# Binding the charged surface of a GrpB family protein

The site on this GrpB family protein from Bacilli poses a problem of mixed chemistry. Small hydrophobic patches lie among lysines, arginines and carboxylates, so a binder must cover the nonpolar surface while finding partners for the polar groups it takes away from water. The candidate here is a 64-residue minibinder with three helices.

Target sequence: MRNVEVTSYNEAWPAMFEKEADSLRKIFGEVVPAIHHIGSTAVPGLHAKPVIDILPVVTDISVVDTYEEKMAAHGYEAKGENGIAGRRFFQKGGDDRTHHVHVFPKGSSEIVRHLAFRDYLRAHKRAREEYGRLKAELAVRFPEDIDAYIAGKNNVVKEIEKQAMIWYRTKAGRR

Starting binder: NEKTKEELIKMFERLLSLLEERYPEYVEKIKDEFKKEFKEAIDKDKKKAKEIIDKLININELFQ

The two are predicted to dock like this:
Amino acid sequence: MRNVEVTSYNEAWPAMFEKEADSLRKIFGEVVPAIHHIGSTAVPGLHAKPVIDILPVVTDISVVDTYEEKMAAHGYEAKGENGIAGRRFFQKGGDDRTHHVHVFPKGSSEIVRHLAFRDYLRAHKRAREEYGRLKAELAVRFPEDIDAYIAGKNNVVKEIEKQAMIWYRTKAGRR
Amino acid sequence: NEKTKEELIKMFERLLSLLEERYPEYVEKIKDEFKKEFKEAIDKDKKKAKEIIDKLININELFQ
């Protein structure tokens, strides 16, 4: 099982995302009209596990399955839906995970959830700092117990998700 | 690191419970499948049981 590692924000994470996003654009070409940096590494100033989460958007999710060999040549293990219907999940680095790729079809509500969470934390310093502090504390307390780490942050994550969706929908409504 | 069978069972139960609390409609679609797969794996294929737990970890960590 993976150990829990949480570090302060690494200024290199955006460049690491862009490098990997460029590789994914070369692999997928026109079938991926958009690629997003998501998760905590996409939020400047937020403590995070050093795993880059990437969300490519595709027009047809079933087409992604034809790219598994190209993804494997780039170091990605295909995991199929990996528990989330309509997703294609890839991971790189094995137990020393470096990247997660979450492919969703255009129009998926999961895309909005991920973007709202990211954008809310980018815009709300207090929420960002409280969440980052909690994660750092939990990682110290439970360095070998990923389930205890996840349990310890659950209530804060639920609240952030709720507030992010309210905030994001209000912002979208003003457009 | 090295987890006993009992520890893996406790991890599975905790992670599934956390998903159910946070994503109840989502878990309703998948919980019976995960329970069946884990029950079949835990006594016969510890590697498979750990893979099922890793899947639950990934779902719980969607937003990090």

The structures are models, and every effect on binding is a computed judgment of the predicted interface, not a measurement. Each round mutates the working design, the best binder so far, and is compared with it.

## The C-terminal tail and helix 2

Round 1 makes Q64G, and computed binding goes up. At the binder's C-terminus, glutamine hydrogen-bonds to target D53 and uses its backbone to bond with target S40, Y131 and K135. Glycine gives up D53, keeps the backbone bonds and adds one to target K153. Removing the side chain probably lets the terminus settle better among these donors. Q64G enters the working design.

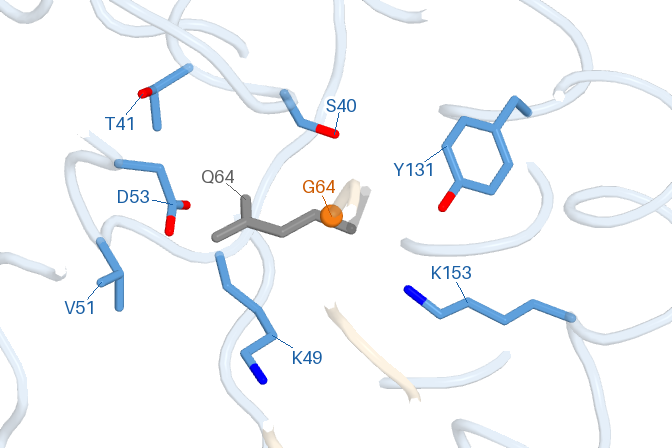
Q64G near target S40, D53, Y131 and K153, with the old side chain in gray, the new in orange and target residues in blue. These views use one predicted model apiece and draw its polar contacts as dashes; the text follows the consensus of the predictions, so the two can differ.

Round 2, Y26R/K50E, comes out behind in the prediction. On binder helix 2, Y26 hydrogen-bonds to both E110 and R113 of the target. Arginine forms a salt bridge with E110 and touches target I84, but brings positive charge close to R113. On helix 3, position 50 meets target M1 as either lysine or glutamate, while binder K3 loses its salt bridge to target D145. This round cannot divide the blame.

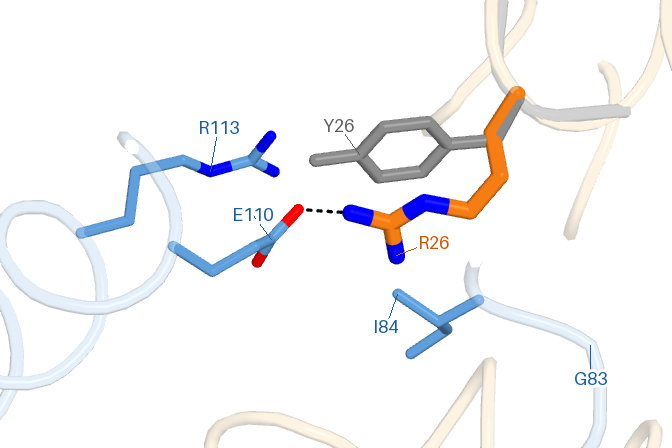
Y26R beside target I84, E110 and R113.

Round 3 tests Y26R alone, and predicted affinity is lower. The same attraction and repulsion appear, and binder D54 loses its salt bridge to target R2. A tyrosine hydroxyl can both donate and accept hydrogen bonds, so it plausibly serves the oppositely charged pair better than a cation can.

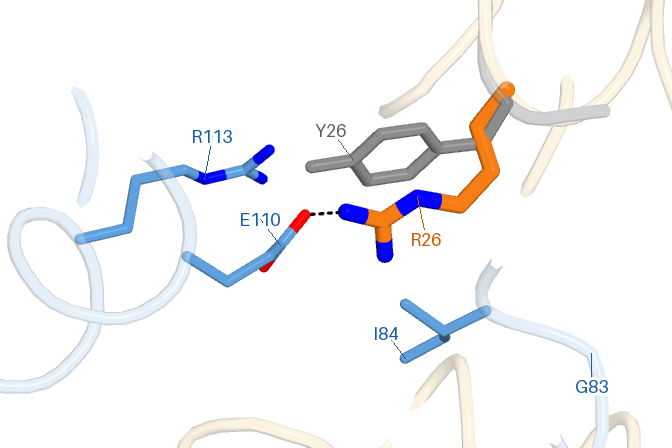
The single mutation Y26R with target G83, I84, E110 and R113.

## Helix 3 and the ends of the chain

In round 4, K55A/E61I/L62F is predicted to be harmful. Alanine only grazes target N82, which K55 lay against. Isoleucine preserves the contact of E61 with target I150 but cannot form its salt bridges to target K49 and K153. In the tail, phenylalanine extends the contacts of L62 from target I84 and H114 to H102, F104 and E110. The lost charge pairing may outweigh this added surface, though no mutation is isolated.

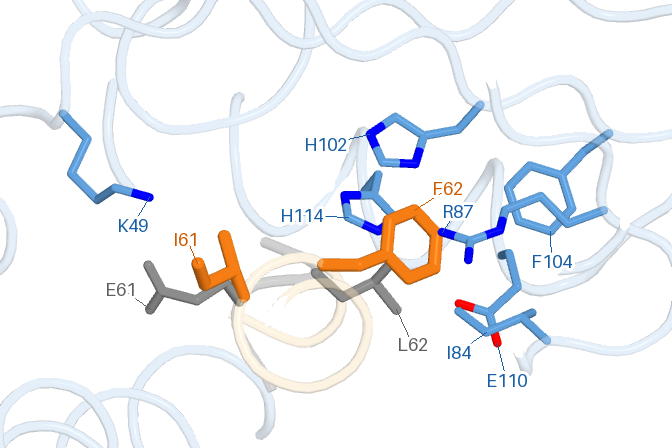
L62F and E61I among target K49, I84, H102, F104 and H114.

Round 5 introduces N1Q/N58D/G64N, which is expected to enhance affinity. On helix 3, N58 hydrogen-bonds to target R87. Aspartate instead forms salt bridges with target R2 and R97 and a hydrogen bond with N82, while staying against F89. A carboxylate is a natural match for these arginines. N64 restores a hydrogen bond to target D53 but drops the backbone bond to K135, and Q1 trades a bond to target N3 for contact with E144. All three mutations are carried forward and share the credit.

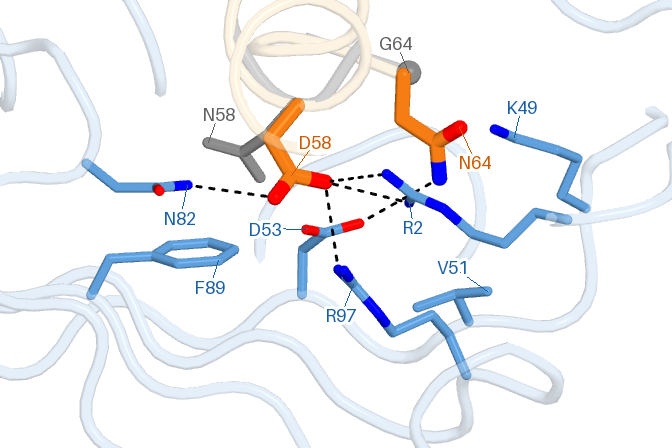
G64N and N58D with target R2, D53, N82, F89 and R97.

## Helix 1 and its neighbors

With R22Q/Y26R in round 6, computed binding goes down. On helix 1, R22 hydrogen-bonds to target N154 and stretches along V157 and K158, whereas the shorter glutamine retains only K158. R26 again sits near target R113, and binder E25 loses its salt bridge to that residue. Since Y26R is unfavorable by itself, the cost of R22Q remains uncertain.

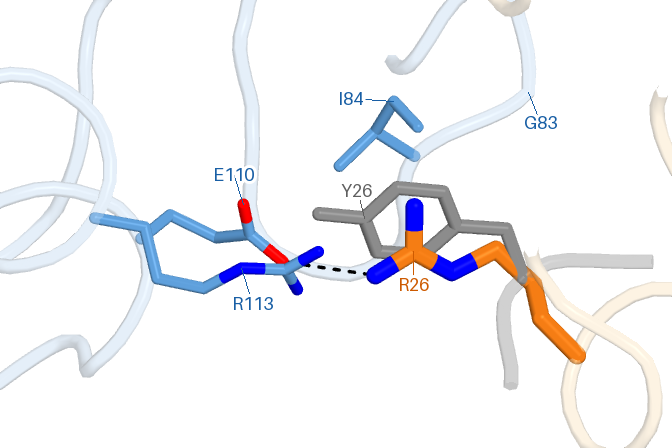
Y26R near target I84, E110 and R113.

Round 7, R14M/L15H/N64Q, comes out far behind in the prediction. Methionine still touches target D147 but lacks the salt bridge that R14 makes with it. Histidine at the neighboring position gains a hydrogen bond to D147 and contact with target I150. Q64 lies against target V157, abandoning the bonds of N64 to S40, D53, Y131 and K153. The displaced tail is a plausible cause, consistent with round 1, but the helix 1 mutations may contribute.

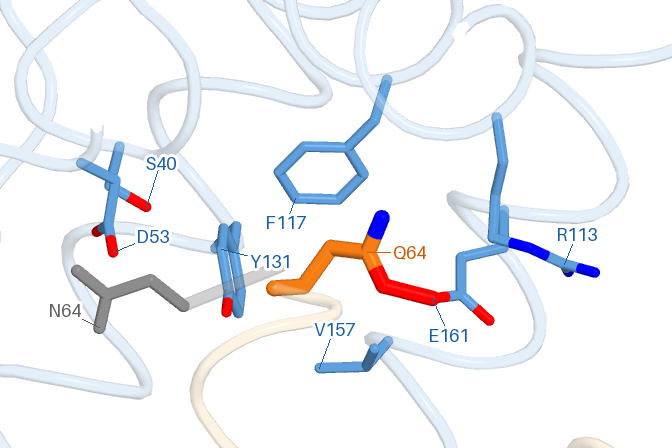
N64Q with target S40, D53, Y131 and V157.

Round 8 makes Q1N/K55V, and predicted affinity is higher. Q1 merely rests against target E144. The restored asparagine hydrogen-bonds to the E144 backbone and to target N3, and pairs backbone to backbone with target M1. On helix 3, valine keeps the contact of K55 with target N82. Binder L15 and I59 gain contacts with target I150 and I84 respectively, and the F63 backbone bonds to target S40, although N64 lets go of target D53. Better seating at both ends may explain the gain, and both mutations join the working design.

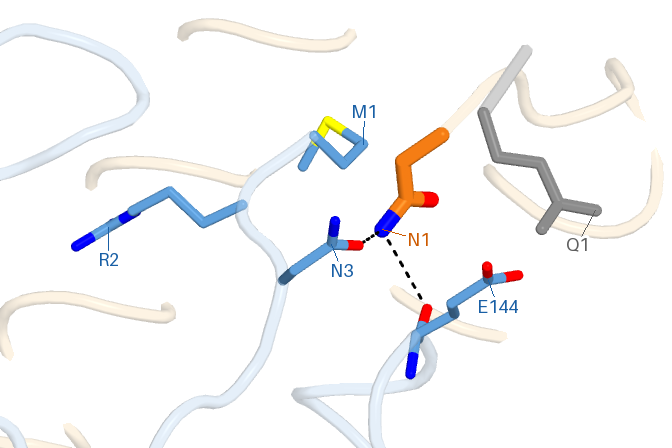
Q1N beside target M1, R2, N3 and E144.

## The target's I84 loop and I150 helix

For round 9, L18M/E61Q/L62F, computed binding goes down sharply. Methionine on helix 1 keeps the contacts of L18 with target I150 and A151 but misses N154. Glutamine is about the size of E61, yet forfeits its salt bridges to target K49 and K153. F62 again reaches target H102, F104 and E110. As in round 4, the larger ring arrives together with a neutral position 61, so their effects cannot be separated.

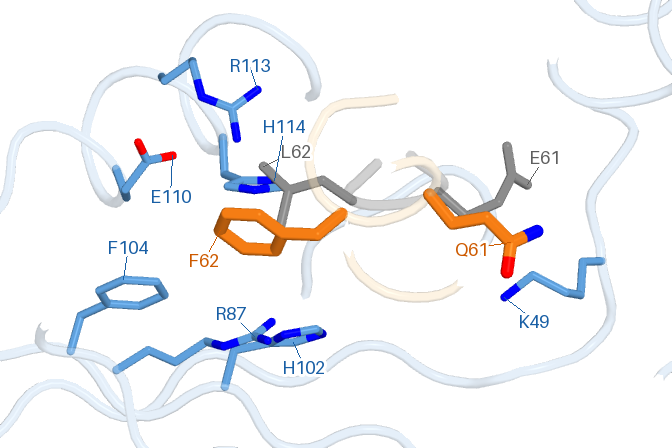
L62F and E61Q with target K49, H102, F104, E110 and H114.

Round 10, M11E/D58R/I59V, is expected to reduce affinity greatly. The variant has no reliable predicted placement, so only the old contacts offer clues. Glutamate would put a negative charge where M11 meets target D147, and arginine a positive one where D58 pairs with target R2 and R97. Valine would shorten the side chain covering target G83 and I84. Charge repulsion is a reasonable but untested explanation.

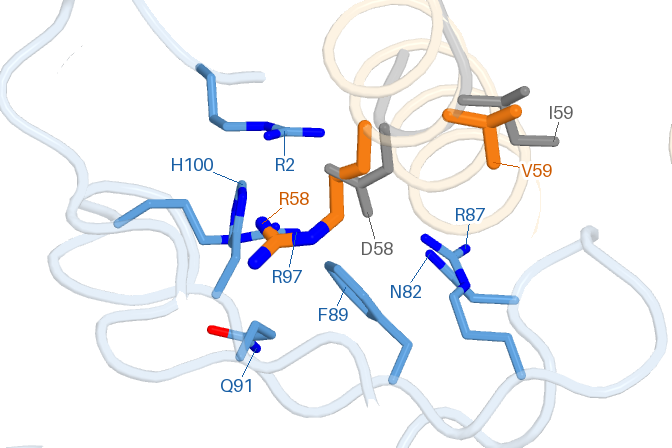
D58R and I59V laid onto the earlier design's pose, near target R2, N82, F89 and R97.

In round 11, R22K/Y26F is predicted to be very harmful. The binder shifts on the target, and neither new residue holds a consistent contact. By this stage R22 forms a salt bridge with target E161 as well as its hydrogen bond to N154. Lysine keeps the charge without the broad guanidinium group, and phenylalanine lacks the hydroxyl that links Y26 to target E110 and R113. These conservative-looking mutations may remove polar groups that fix the binder's orientation.

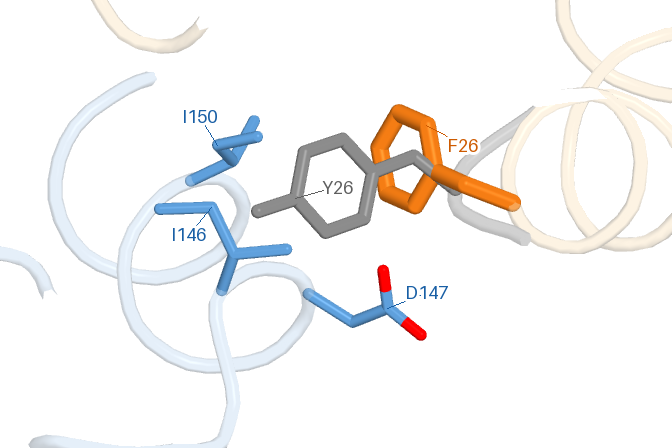
Y26F, with the old binder laid onto the new pose, and target I146, D147 and I150.

Predicted affinity is lower for R22M/E61D in round 12. Methionine lies along target N154, V157 and K158 but makes neither the hydrogen bond nor the salt bridge of R22. Aspartate preserves the interactions of E61 with target K49, K153 and I150, although binder L15 and L18 lose touch with I150. The missing guanidinium is a likely factor, but the shorter acid may also disturb the fit.

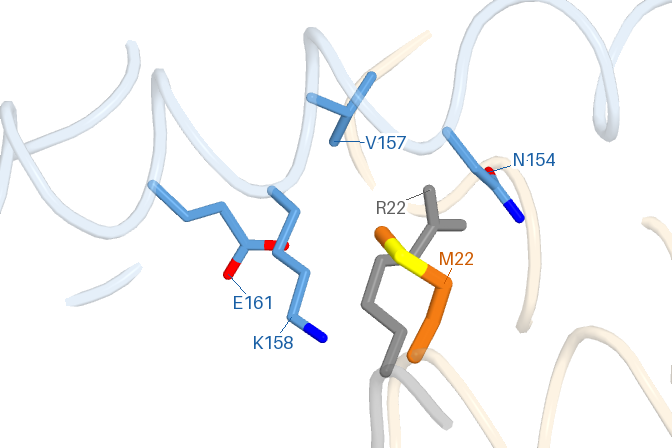
R22M along target N154, V157, K158 and E161.

Round 13, K50R/I59Q, comes out well behind in the prediction. Arginine meets target M1 just as lysine does. Glutamine retains the contact of I59 with target G83 but loses I84, and binder R22 no longer bonds to target N154. A polar amide is probably a poor cover for this nonpolar part of the loop, though K50R cannot be cleared.

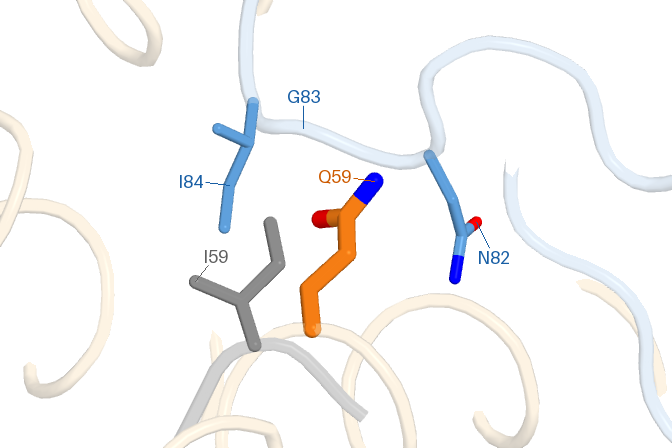
I59Q against target N82, G83 and I84.

## Around the target's N-terminus

Round 14 tries D54N, which is predicted to be harmless, with no clear gain. On helix 3, D54 forms salt bridges with target R2 and R97. Asparagine replaces these with a hydrogen bond to R2 and keeps the backbone bond to it, while binder K3, L8 and M11 gain contact with target M1. The charge may be dispensable because binder D58 engages the same arginines. The working design keeps D54.

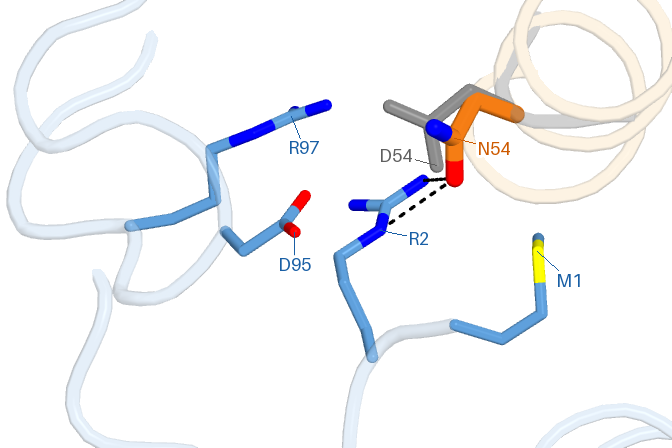
D54N with target M1, R2, D95 and R97.

Round 15, L15Q/K50R, is expected to reduce affinity substantially. L15 rests against target D147 and I150, and glutamine hydrogen-bonds to the former while still touching the latter. R50 has no lasting contact with target M1, and binder N1 and K3 lose bonds to target N3, E144 and D145. As with histidine in round 7, a new hydrogen bond from position 15 does not rescue the variant, perhaps because burying a polar group is costly.

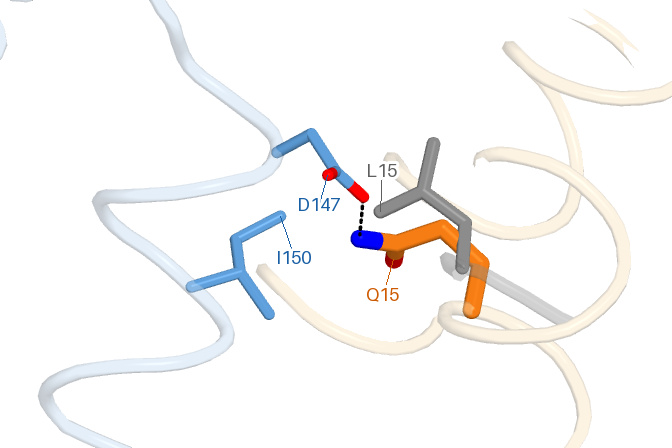
L15Q beside target D147 and I150.

With K50Y/L62S in round 16, computed binding goes down. Tyrosine maintains the contact with target M1. Serine hydrogen-bonds to target R87 and, through its backbone, to H114, but gives up leucine's nonpolar contact with target I84 and H114. That exchange may be unfavorable, although the tyrosine's share is unknown.

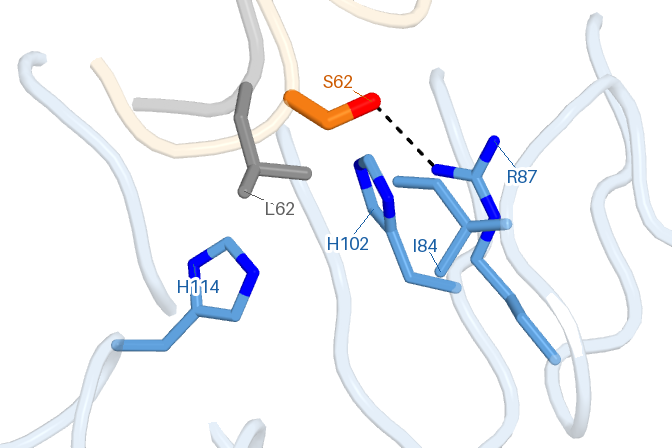
L62S among target I84, R87, H102 and H114.

## What the site asks of a binder

The best design is the one from round 8. It differs from the start by K55V/N58D/Q64N and comes out far ahead of it in the prediction, with a confidently modelled interface.

Final binder: NEKTKEELIKMFERLLSLLEERYPEYVEKIKDEFKKEFKEAIDKDKKKAKEIIDVLIDINELFN

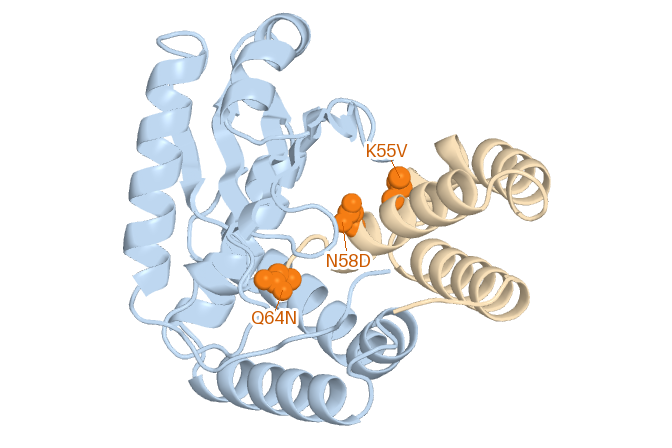
The whole final complex, with the target in pale blue, the binder in pale orange and side chains that differ from the start as orange spheres.

The predictions favor nonpolar side chains over the target's hydrophobic patches: binder L15 and L18 at target I150, and binder I59 and L62 at target I84. Binder F63, never varied, lies against target H114 and F117. Around these, they favor matched charges, with binder D58 facing target R2 and R97, E61 facing K49 and K153, R14 facing D147, and R22 reaching N154 and E161. Binder Y26 offers a hydroxyl to the target's E110 and R113 pair. Position 64 does best as glycine or asparagine, with its backbone bonded near target S40. Asparagine at position 1 and valine at 55 are favored together, and position 54 tolerates a neutral amide.

The predictions disfavor arginine at 26 and glutamine at 64, each tested in isolation. More tentatively, since the evidence comes from combined mutations, they argue against reversing the charge at 58, neutralizing 61, replacing R22, and putting polar groups at 15, 59 or 62.